# Design review: a minibinder for a Bacteroidota acyl carrier protein

The binder covers a largely helical face of an acyl carrier protein from Bacteroidota. On this surface, leucines, valines and phenylalanines lie among serines, a threonine and several acidic residues. The binder is an 89-residue helical miniprotein.

Target sequence: MEHIVIEQKVKEVLISVLNLNKTVDELSNDQALFGNDENPGLFDDSLAVLEVTSVLMAEFELEASDFGEESFKTVGTLAQRIYDVLHLAVV

Starting binder: MTQKQLKRELEAAYDAGDDETAADLFRQIAHGLEEEQRPALEVFSAAGLRIIRDDLRRTRDRYAGLAGEAAAIFSDVIQAAEDLIRRKQ

Here is the predicted structure of the unmutated complex.
């Protein structure tokens, strides 16, 4: 699966689950997920965090161990992690 | 309807004093949490789990009076997060 397709699917899930008033084109790969005081992220509600994660696990057939500590920093890091996992399972 | 949308509706109904609607929404959220979202807890570090657990506790405590079964479901998921924190730290 191409990296751009993974990015689009991740952004679609975020927009849908988080009920964002944005299109895929308007959501930057640099957008923080967990964030901090200086750069608040999209993940401001634990129910939303868990729902995004469970939807992505189902969409891409991932296991919890497939995610790393840094996966949820930004939209881009999440998409890259998923890409790396999917391409490590070369057939 | 997403869990974020349901929580927004729950907050509105609760603030309006519509306890019957709020209780129904709280039950729906609790069932979604247990049925769909609980496995995702395994994804997060102990630090991330503490953030998630504390937020789940706040939600449970705010709405516990509406539906005891739903509060119990939240407590079960909170306990699962606690167990994971111990294993991961």
């Amino acid at each position: 699966m191409e990296h751009i397709v993974i990015e689009q699917k991740v952004k679609e899930v975020l927009i849908s689950v988080l009920n964002l008033n944005k299109t895929v084109d308007e959501l930057s790969n640099d957008q923080a997920l967990f964030g901090n005081d200086e750069n608040p992220g999209l993940f401001d509600d634990s129910l939303a965090v868990l729902e995004v994660t469970s939807v992505l696990m189902a969409e891409f057939e991932l296991e919890a161990s497939d995610f790393g500590e840094e996966s949820f920093k930004t939209v881009g890091t999440l998409a890259q992690r998923i890409y790396d996992v999917l391409h490590l399972a070369v057939v | 309807m997403t869990q974020k949308q349901l929580k927004r509706e729950l907050e509105a109904a609760y603030d309006a004093g519509d306890d019957e609607t709020a209780a129904d929404l709280f039950r729906q959220i609790a069932h979604g949490l247990e049925e769909e979202q609980r496995p995702a807890l395994e994804v997060f570090s102990a630090a991330g789990l503490r953030i998630i657990r504390d937020d789940l506790r706040r939600t449970r405590d705010r709405y516990a009076g509406l539906a005891g079964e739903a509060a119990a479901i939240f407590s079960d998921v909170i306990q699962a997060a606690e167990d994971l924190i111990r294993r991961k730290q």

Binder helix 1 meets target L18, D44, D45 and E51. Helices 2 and 3 lie against the target helix carrying S46, L47, L50 and T53, and the loop between them reaches target F34 and F72.

All structures and binding changes described here are a computational model's predictions, not experimental observations. Each mutant is made from, and compared with, the best design so far, called the parent. Mutations are always in the binder, and target residues are labelled as such.

## 1. E36K

If the binder undergoes E36K, its complex with the target is predicted to form about as readily. On helix 2, glutamate and lysine alike only graze target S54, so the reversed charge finds no partner. Binder Q37 loses its hydrogen bond to the backbone of target L47 at no evident cost. The parent stays.

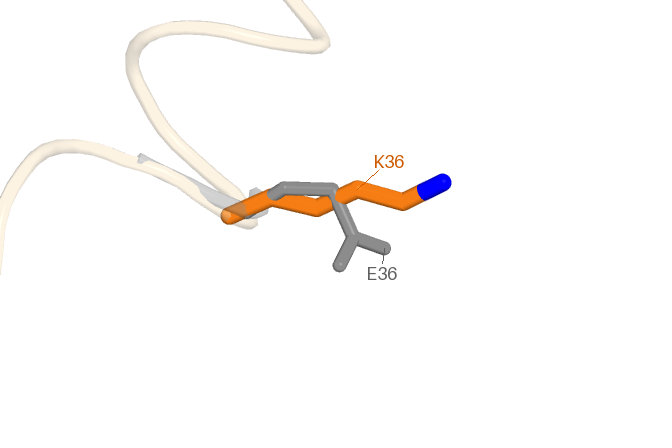
E36K, with no target residue near enough to draw; close-ups show the old side chain in gray, the new in orange and target residues in blue. Throughout, dashed lines are the polar contacts of just the one model drawn; only those that persist from model to model count as bonds in the text.

## 2. L41W+F44I

Here's what L41W+F44I does to this binder: it sharply lowers predicted affinity. In the parent, L41 on helix 2 rests on target L50, while F44 in the following loop nestles among target F34, V49, T53 and F72. The mutant cannot be placed reliably on the target. Added bulk at one position and a lost ring at the other could both spoil the fit, and this pair does not separate them.

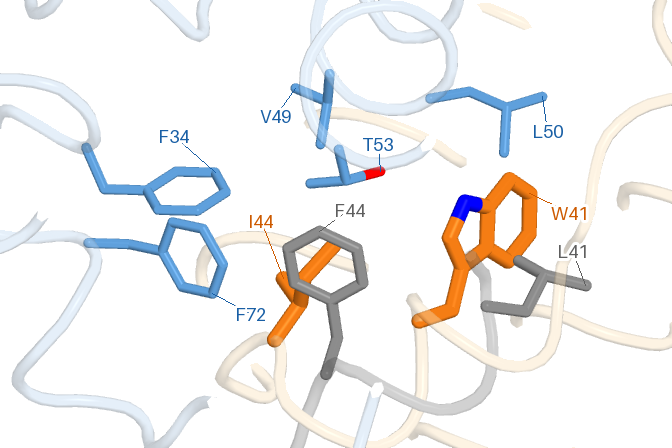
L41W+F44I with target F34, V49, L50, T53 and F72.

## 3. D55T

In simulations of the complex, the D55T mutant is predicted to bind far less favorably than the parent. D55, on helix 3, hydrogen-bonds to both the side chain and the backbone of target S46. Threonine keeps only the side-chain bond, and binder I29, L33 and Q37 lose their contacts with target L47. Removing a negative charge near target D45 does not compensate, which suggests that aspartate helps seat the surrounding interface.

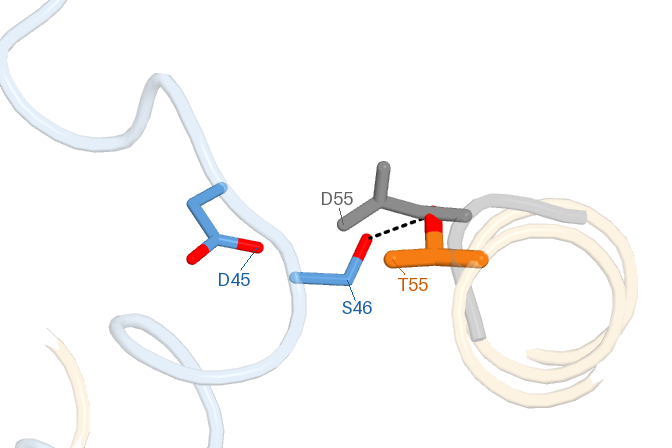
D55T with target D45 and S46.

## 4. L41W

With L41W alone, the complex is expected to form much less readily. Tryptophan lies against target L50 as leucine does, and binder K4 even gains a contact with target A48, so the contacts do not explain the loss. The large, rigid ring may simply fit poorly in a space suited to leucine.

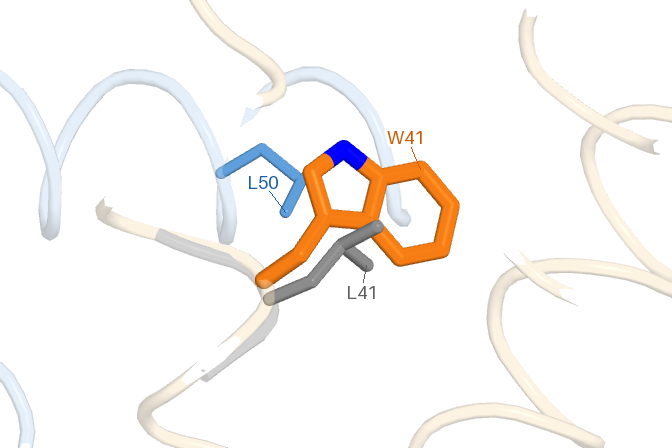
L41W with target L50.

## 5. Q3K+L33M

Here's what Q3K+L33M does: it leaves computed affinity about unchanged. At position 3 on helix 1, lysine preserves the packing and hydrogen bond with target E51; that bond uses the binder's backbone and so need not depend on the side chain. On helix 2, methionine replaces leucine as a hydrophobic partner for target L47. Binder S45 gains a contact with target E69, but neither mutation is kept.

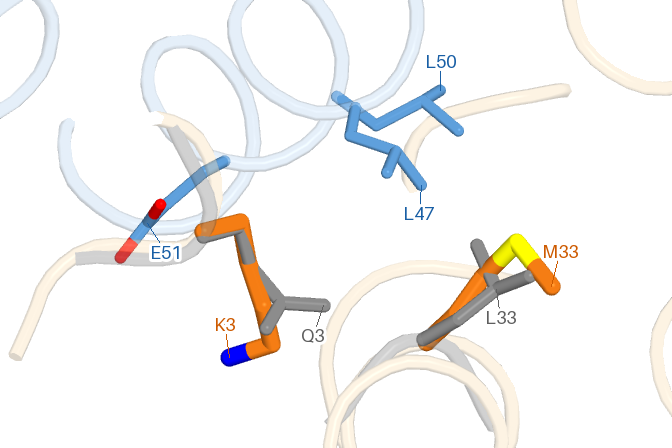
Q3K+L33M with target L47, L50 and E51.

## 6. K7F+I52K

In simulations, the K7F+I52K mutant is computed to bind much less favorably than the parent. No dependable arrangement of the complex emerges. K7F removes the helix 1 charge that pairs with target D45, while I52K puts a charge where helix 3 presses against target S46 and L50. Either could be responsible.

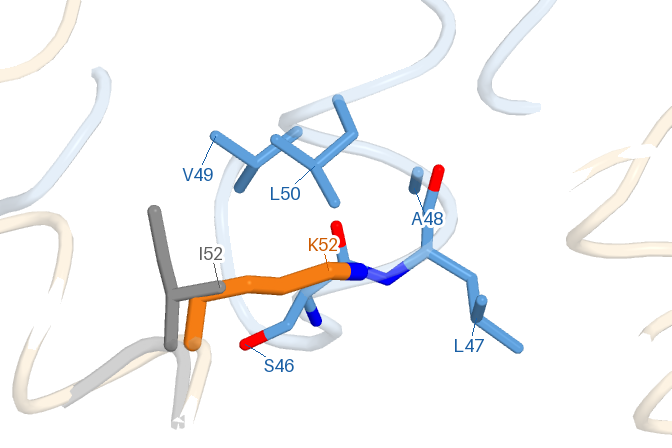
I52K, overlaid on the parent's pose, with target S46, L47, A48, V49 and L50.

## 7. I52S

If the binder undergoes I52S, the complex is predicted to form far less readily. Again the binder's placement is uncertain, this time after a single mutation. Serine is small and polar and probably cannot cover target L50 as isoleucine does. A need for hydrophobic bulk here would also fit the lysine in mutant 6.

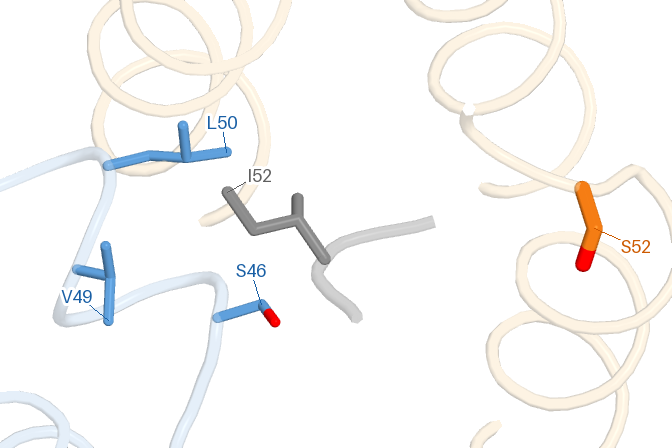
I52S, overlaid on the parent's pose, with target S46, V49 and L50.

## 8. F44N

Here's what F44N does to modelled affinity: it lowers it greatly. The phenyl ring fits against target F34, V49, T53 and F72, whereas asparagine only skims target F34, V49 and L50. New contacts from binder K4, A40 and S45 do not make up the difference. A short amide appears to be a poor match for this hydrophobic, partly aromatic patch.

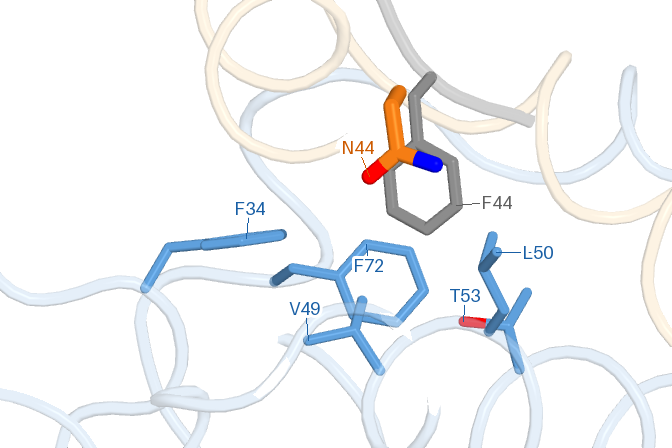
F44N with target F34, V49, L50, T53 and F72.

## 9. A40G

In the simulated complex, the A40G mutant is predicted to bind less favorably than the parent. The alanine methyl on helix 2 sits against target T53, and glycine scarcely reaches target L50 or T53. The lost packing is a likely cause, and glycine's flexibility may also loosen the helix here.

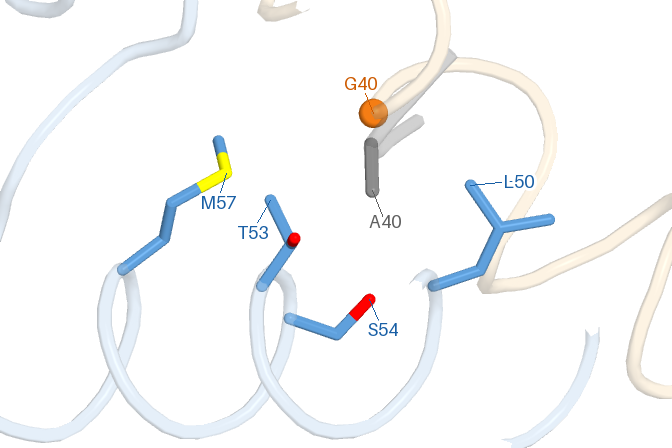
A40G with target L50, T53, S54 and M57.

## 10. E36L+F44I

With E36L+F44I, the complex is expected to form less readily. L36 gains packing against target E51, but I44 retains only target F34 from the ring's former partners. Binder Q37 also lets go of target L47, L50 and E51, while Q3, K4 and V43 add contacts. Loss of the ring is a plausible cause given F44N, although neither mutation is tested alone.

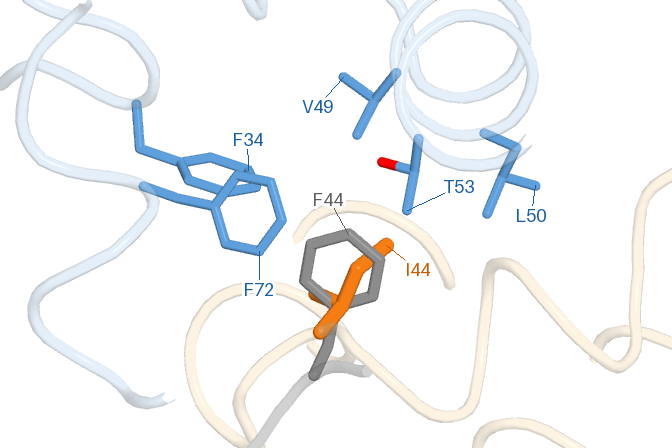
F44I with target F34, V49, L50, T53 and F72.

## 11. T2R+R8L

Here's what T2R+R8L does: it keeps predicted affinity roughly level. Near the binder's N-terminus, R2 maintains the contact with target V17 and adds a hydrogen bond to target S16 and a salt bridge to target E51. Position 8 only brushes target N19 before and after. The new polar bonds may be too exposed to water to pay off, and the parent stays.

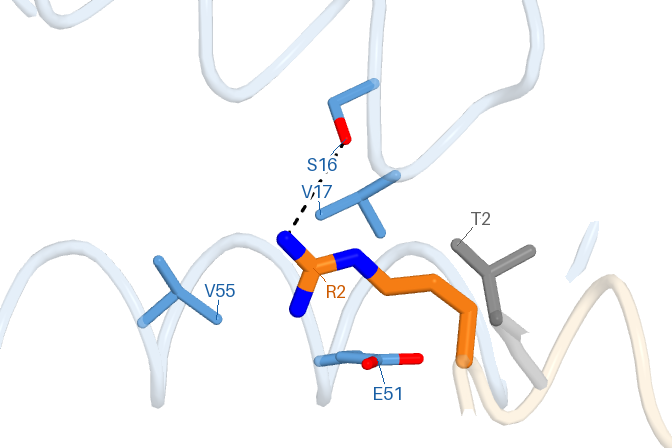
T2R with target S16, V17, E51 and V55.

## 12. Q37V

In simulations, the Q37V mutant is computed to bind about as favorably as the parent. On helix 2, valine still meets target L50 but gives up glutamine's contact with target E51 and its hydrogen bond to the backbone of target L47. Binder Q3 now reaches that same leucine. The glutamine's polar bond thus seems dispensable, though valine is not adopted.

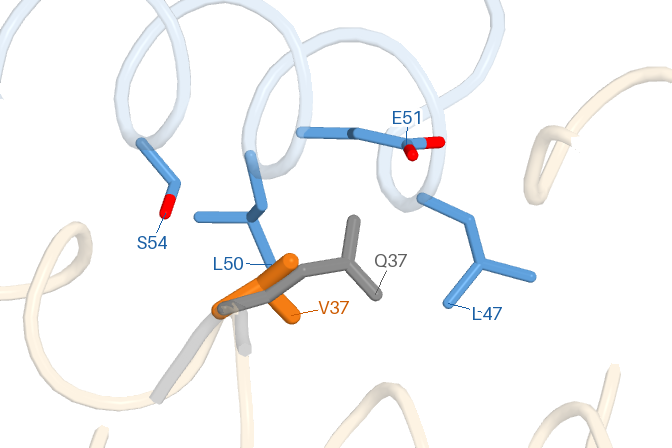
Q37V with target L47, L50, E51 and S54.

## 13. D55V

If the binder undergoes D55V, the modelled complex forms far less readily. Valine touches target S46 but cannot hydrogen-bond through its side chain. Binder I29 and Q37 lose their hold on target L47, although I52 gains target V49. Threonine and valine are both neutral and branched near the backbone, so lost polar bonding, awkward shape or both may explain the two results.

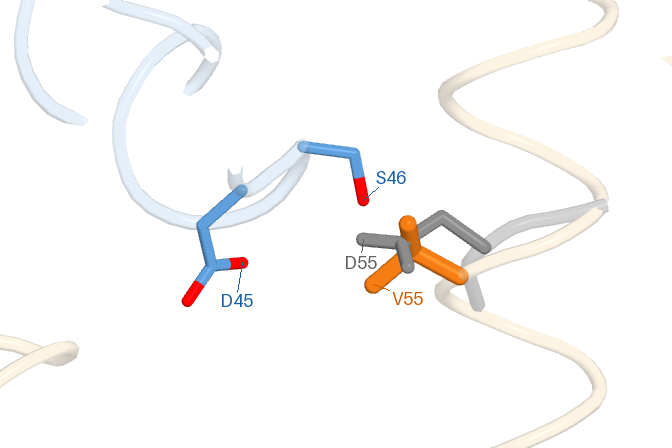
D55V with target D45 and S46.

## 14. R8Y

Here's what R8Y does to this binder: it leaves expected affinity much the same. Arginine on helix 1 makes only glancing contact with target N19, and tyrosine finds no lasting partner. Together with mutant 11, this suggests that position 8 is peripheral. The starting design remains the parent.

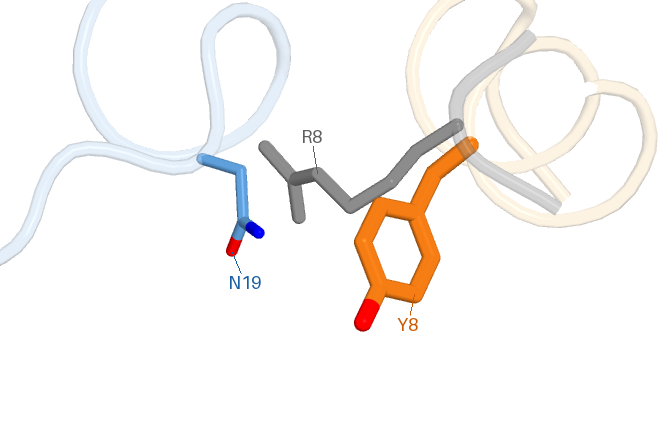
R8Y with target N19.

## 15. Q37G

In simulations of the complex, the Q37G mutant is predicted to bind more favorably than the parent. Glycine itself hardly meets target L50, but binder Q3 and F74 both gain packing against target L47. Removing the side chain may let the binder settle around that leucine more fully than valine allows, since Q37V brings in Q3 without F74. Binder E36 now lies near the like-charged target E51. Q37G is carried forward in the new parent.

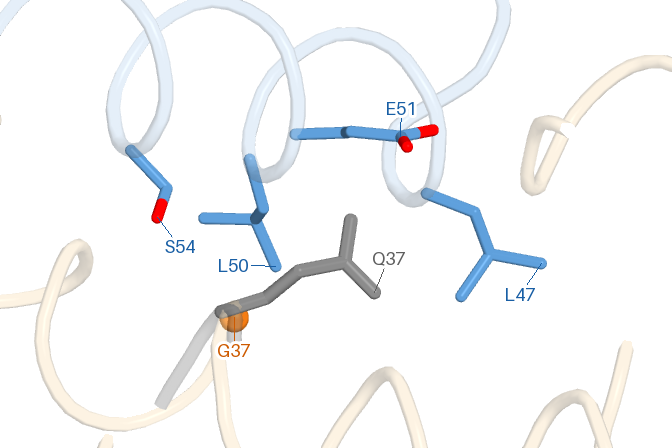
Q37G with target L47, L50, E51 and S54.

## 16. V43I

If this parent undergoes V43I, the complex is predicted to form less readily. At the end of helix 2, valine fits among target T53, A64, F67 and F72. Isoleucine keeps these and adds target M57, while binder S45 gains target E69. The contacts offer no reason for the decline, though the extra carbon may crowd a site that valine already fills. Valine stays.

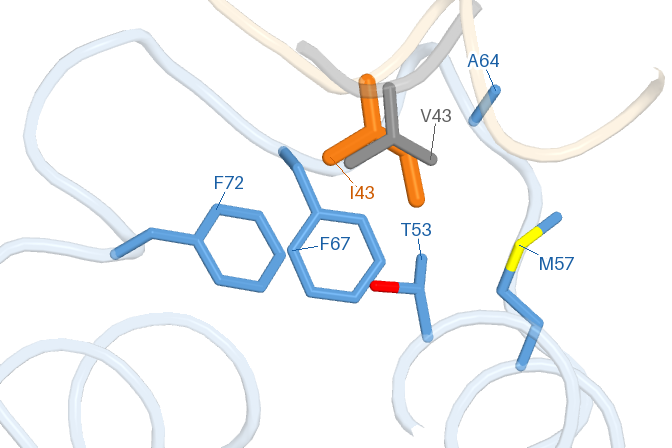
V43I with target T53, M57, A64, F67 and F72.

## 17. E36R+G48R

Here's what E36R+G48R does: it raises predicted affinity. R36 replaces the like-charge pairing with a salt bridge to target E51, and its backbone hydrogen-bonds to target S54. On helix 3, where glycine has no stable contact, R48 lies against target F34 and forms a salt bridge with target E69. Binder S45 also gains hydrogen bonds to that glutamate.

Elsewhere, binder D55 is no longer close to target D45 and loses its bond to the backbone of target S46, and binder L56 loses contact with that serine. Both arginines suit the acidic surface, but their contributions cannot be separated. Both join Q37G in the parent.

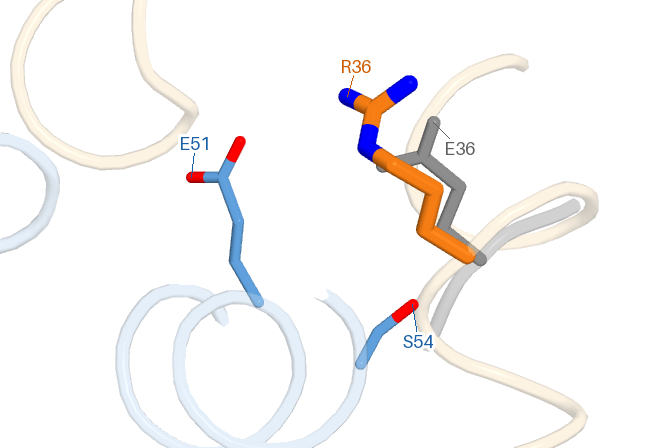
E36R with target E51 and S54.

## 18. V43I

In simulations with both arginines present, the V43I mutant is predicted to bind less favorably than the parent. Isoleucine keeps valine's partners and adds target G68 and a backbone-to-backbone hydrogen bond with target E69. However, binder A40 loses target L50, and F44 loses target L50 and T53. The larger side chain seems to disturb its neighbors, consistent with the crowding proposed for mutant 16. It is not kept.

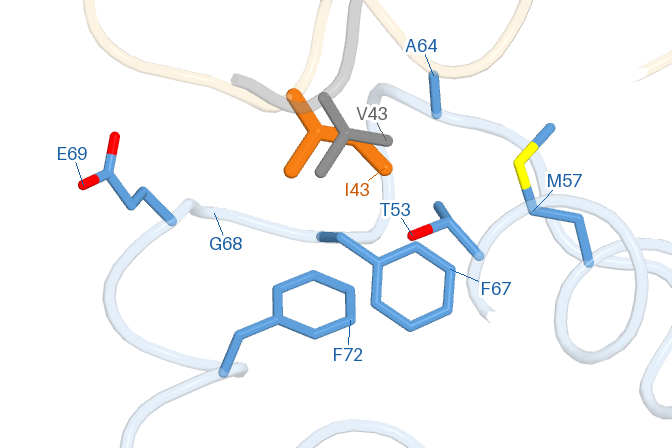
V43I with target T53, M57, A64, F67, G68, E69 and F72.

## 19. E42L

If the binder undergoes E42L, the complex is expected to form about as readily. On helix 2, leucine turns a faint contact with target A64 into real packing, perhaps over too small an area to matter. Binder D55 regains its bond to the backbone of target S46, along with its proximity to target D45. The parent stays.

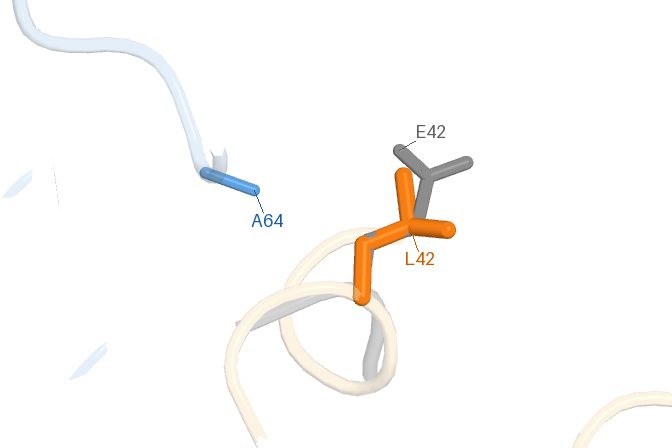
E42L with target A64.

## The final design and the target's preferences

The best design is E36R+Q37G+G48R. It is predicted to bind far better than the starting binder, and its interface is modelled with confidence.

Final binder: MTQKQLKRELEAAYDAGDDETAADLFRQIAHGLEERGRPALEVFSAARLRIIRDDLRRTRDRYAGLAGEAAAIFSDVIQAAEDLIRRKQ

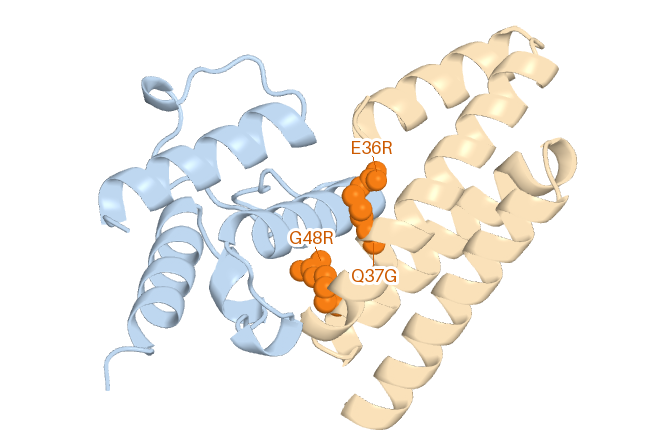
The whole final complex, with the target in pale blue, the binder in pale orange and the side chains that differ from the start as orange spheres.

The predictions favor a closely fitted hydrophobic center. Binder F44 supplies an aromatic ring against target F34 and F72, L41 and I52 supply aliphatic bulk over target L50, and the smaller A40 and V43 fit against target T53. Binder I29, L33 and L56 cover target L47. At position 37, glycine does better than glutamine or valine.

Around this center, they favor aspartate at binder position 55, hydrogen-bonded to target S46, and the arginine pair at 36 and 48, facing target E51 and E69. Binder K4 and K7 likewise pair with target D44 and D45, though neither is tested alone. Positive charge is no automatic gain, as E36K shows, and the mutations tried at 2, 3, 8, 33 and 42 make little difference.

The predictions argue against polar residues at binder positions 44 and 52, loss of the ring at 44, tryptophan at 41, isoleucine at 43, glycine at 40, and threonine or valine at 55. On this surface, the fit of a side chain appears to matter more than the contacts it adds.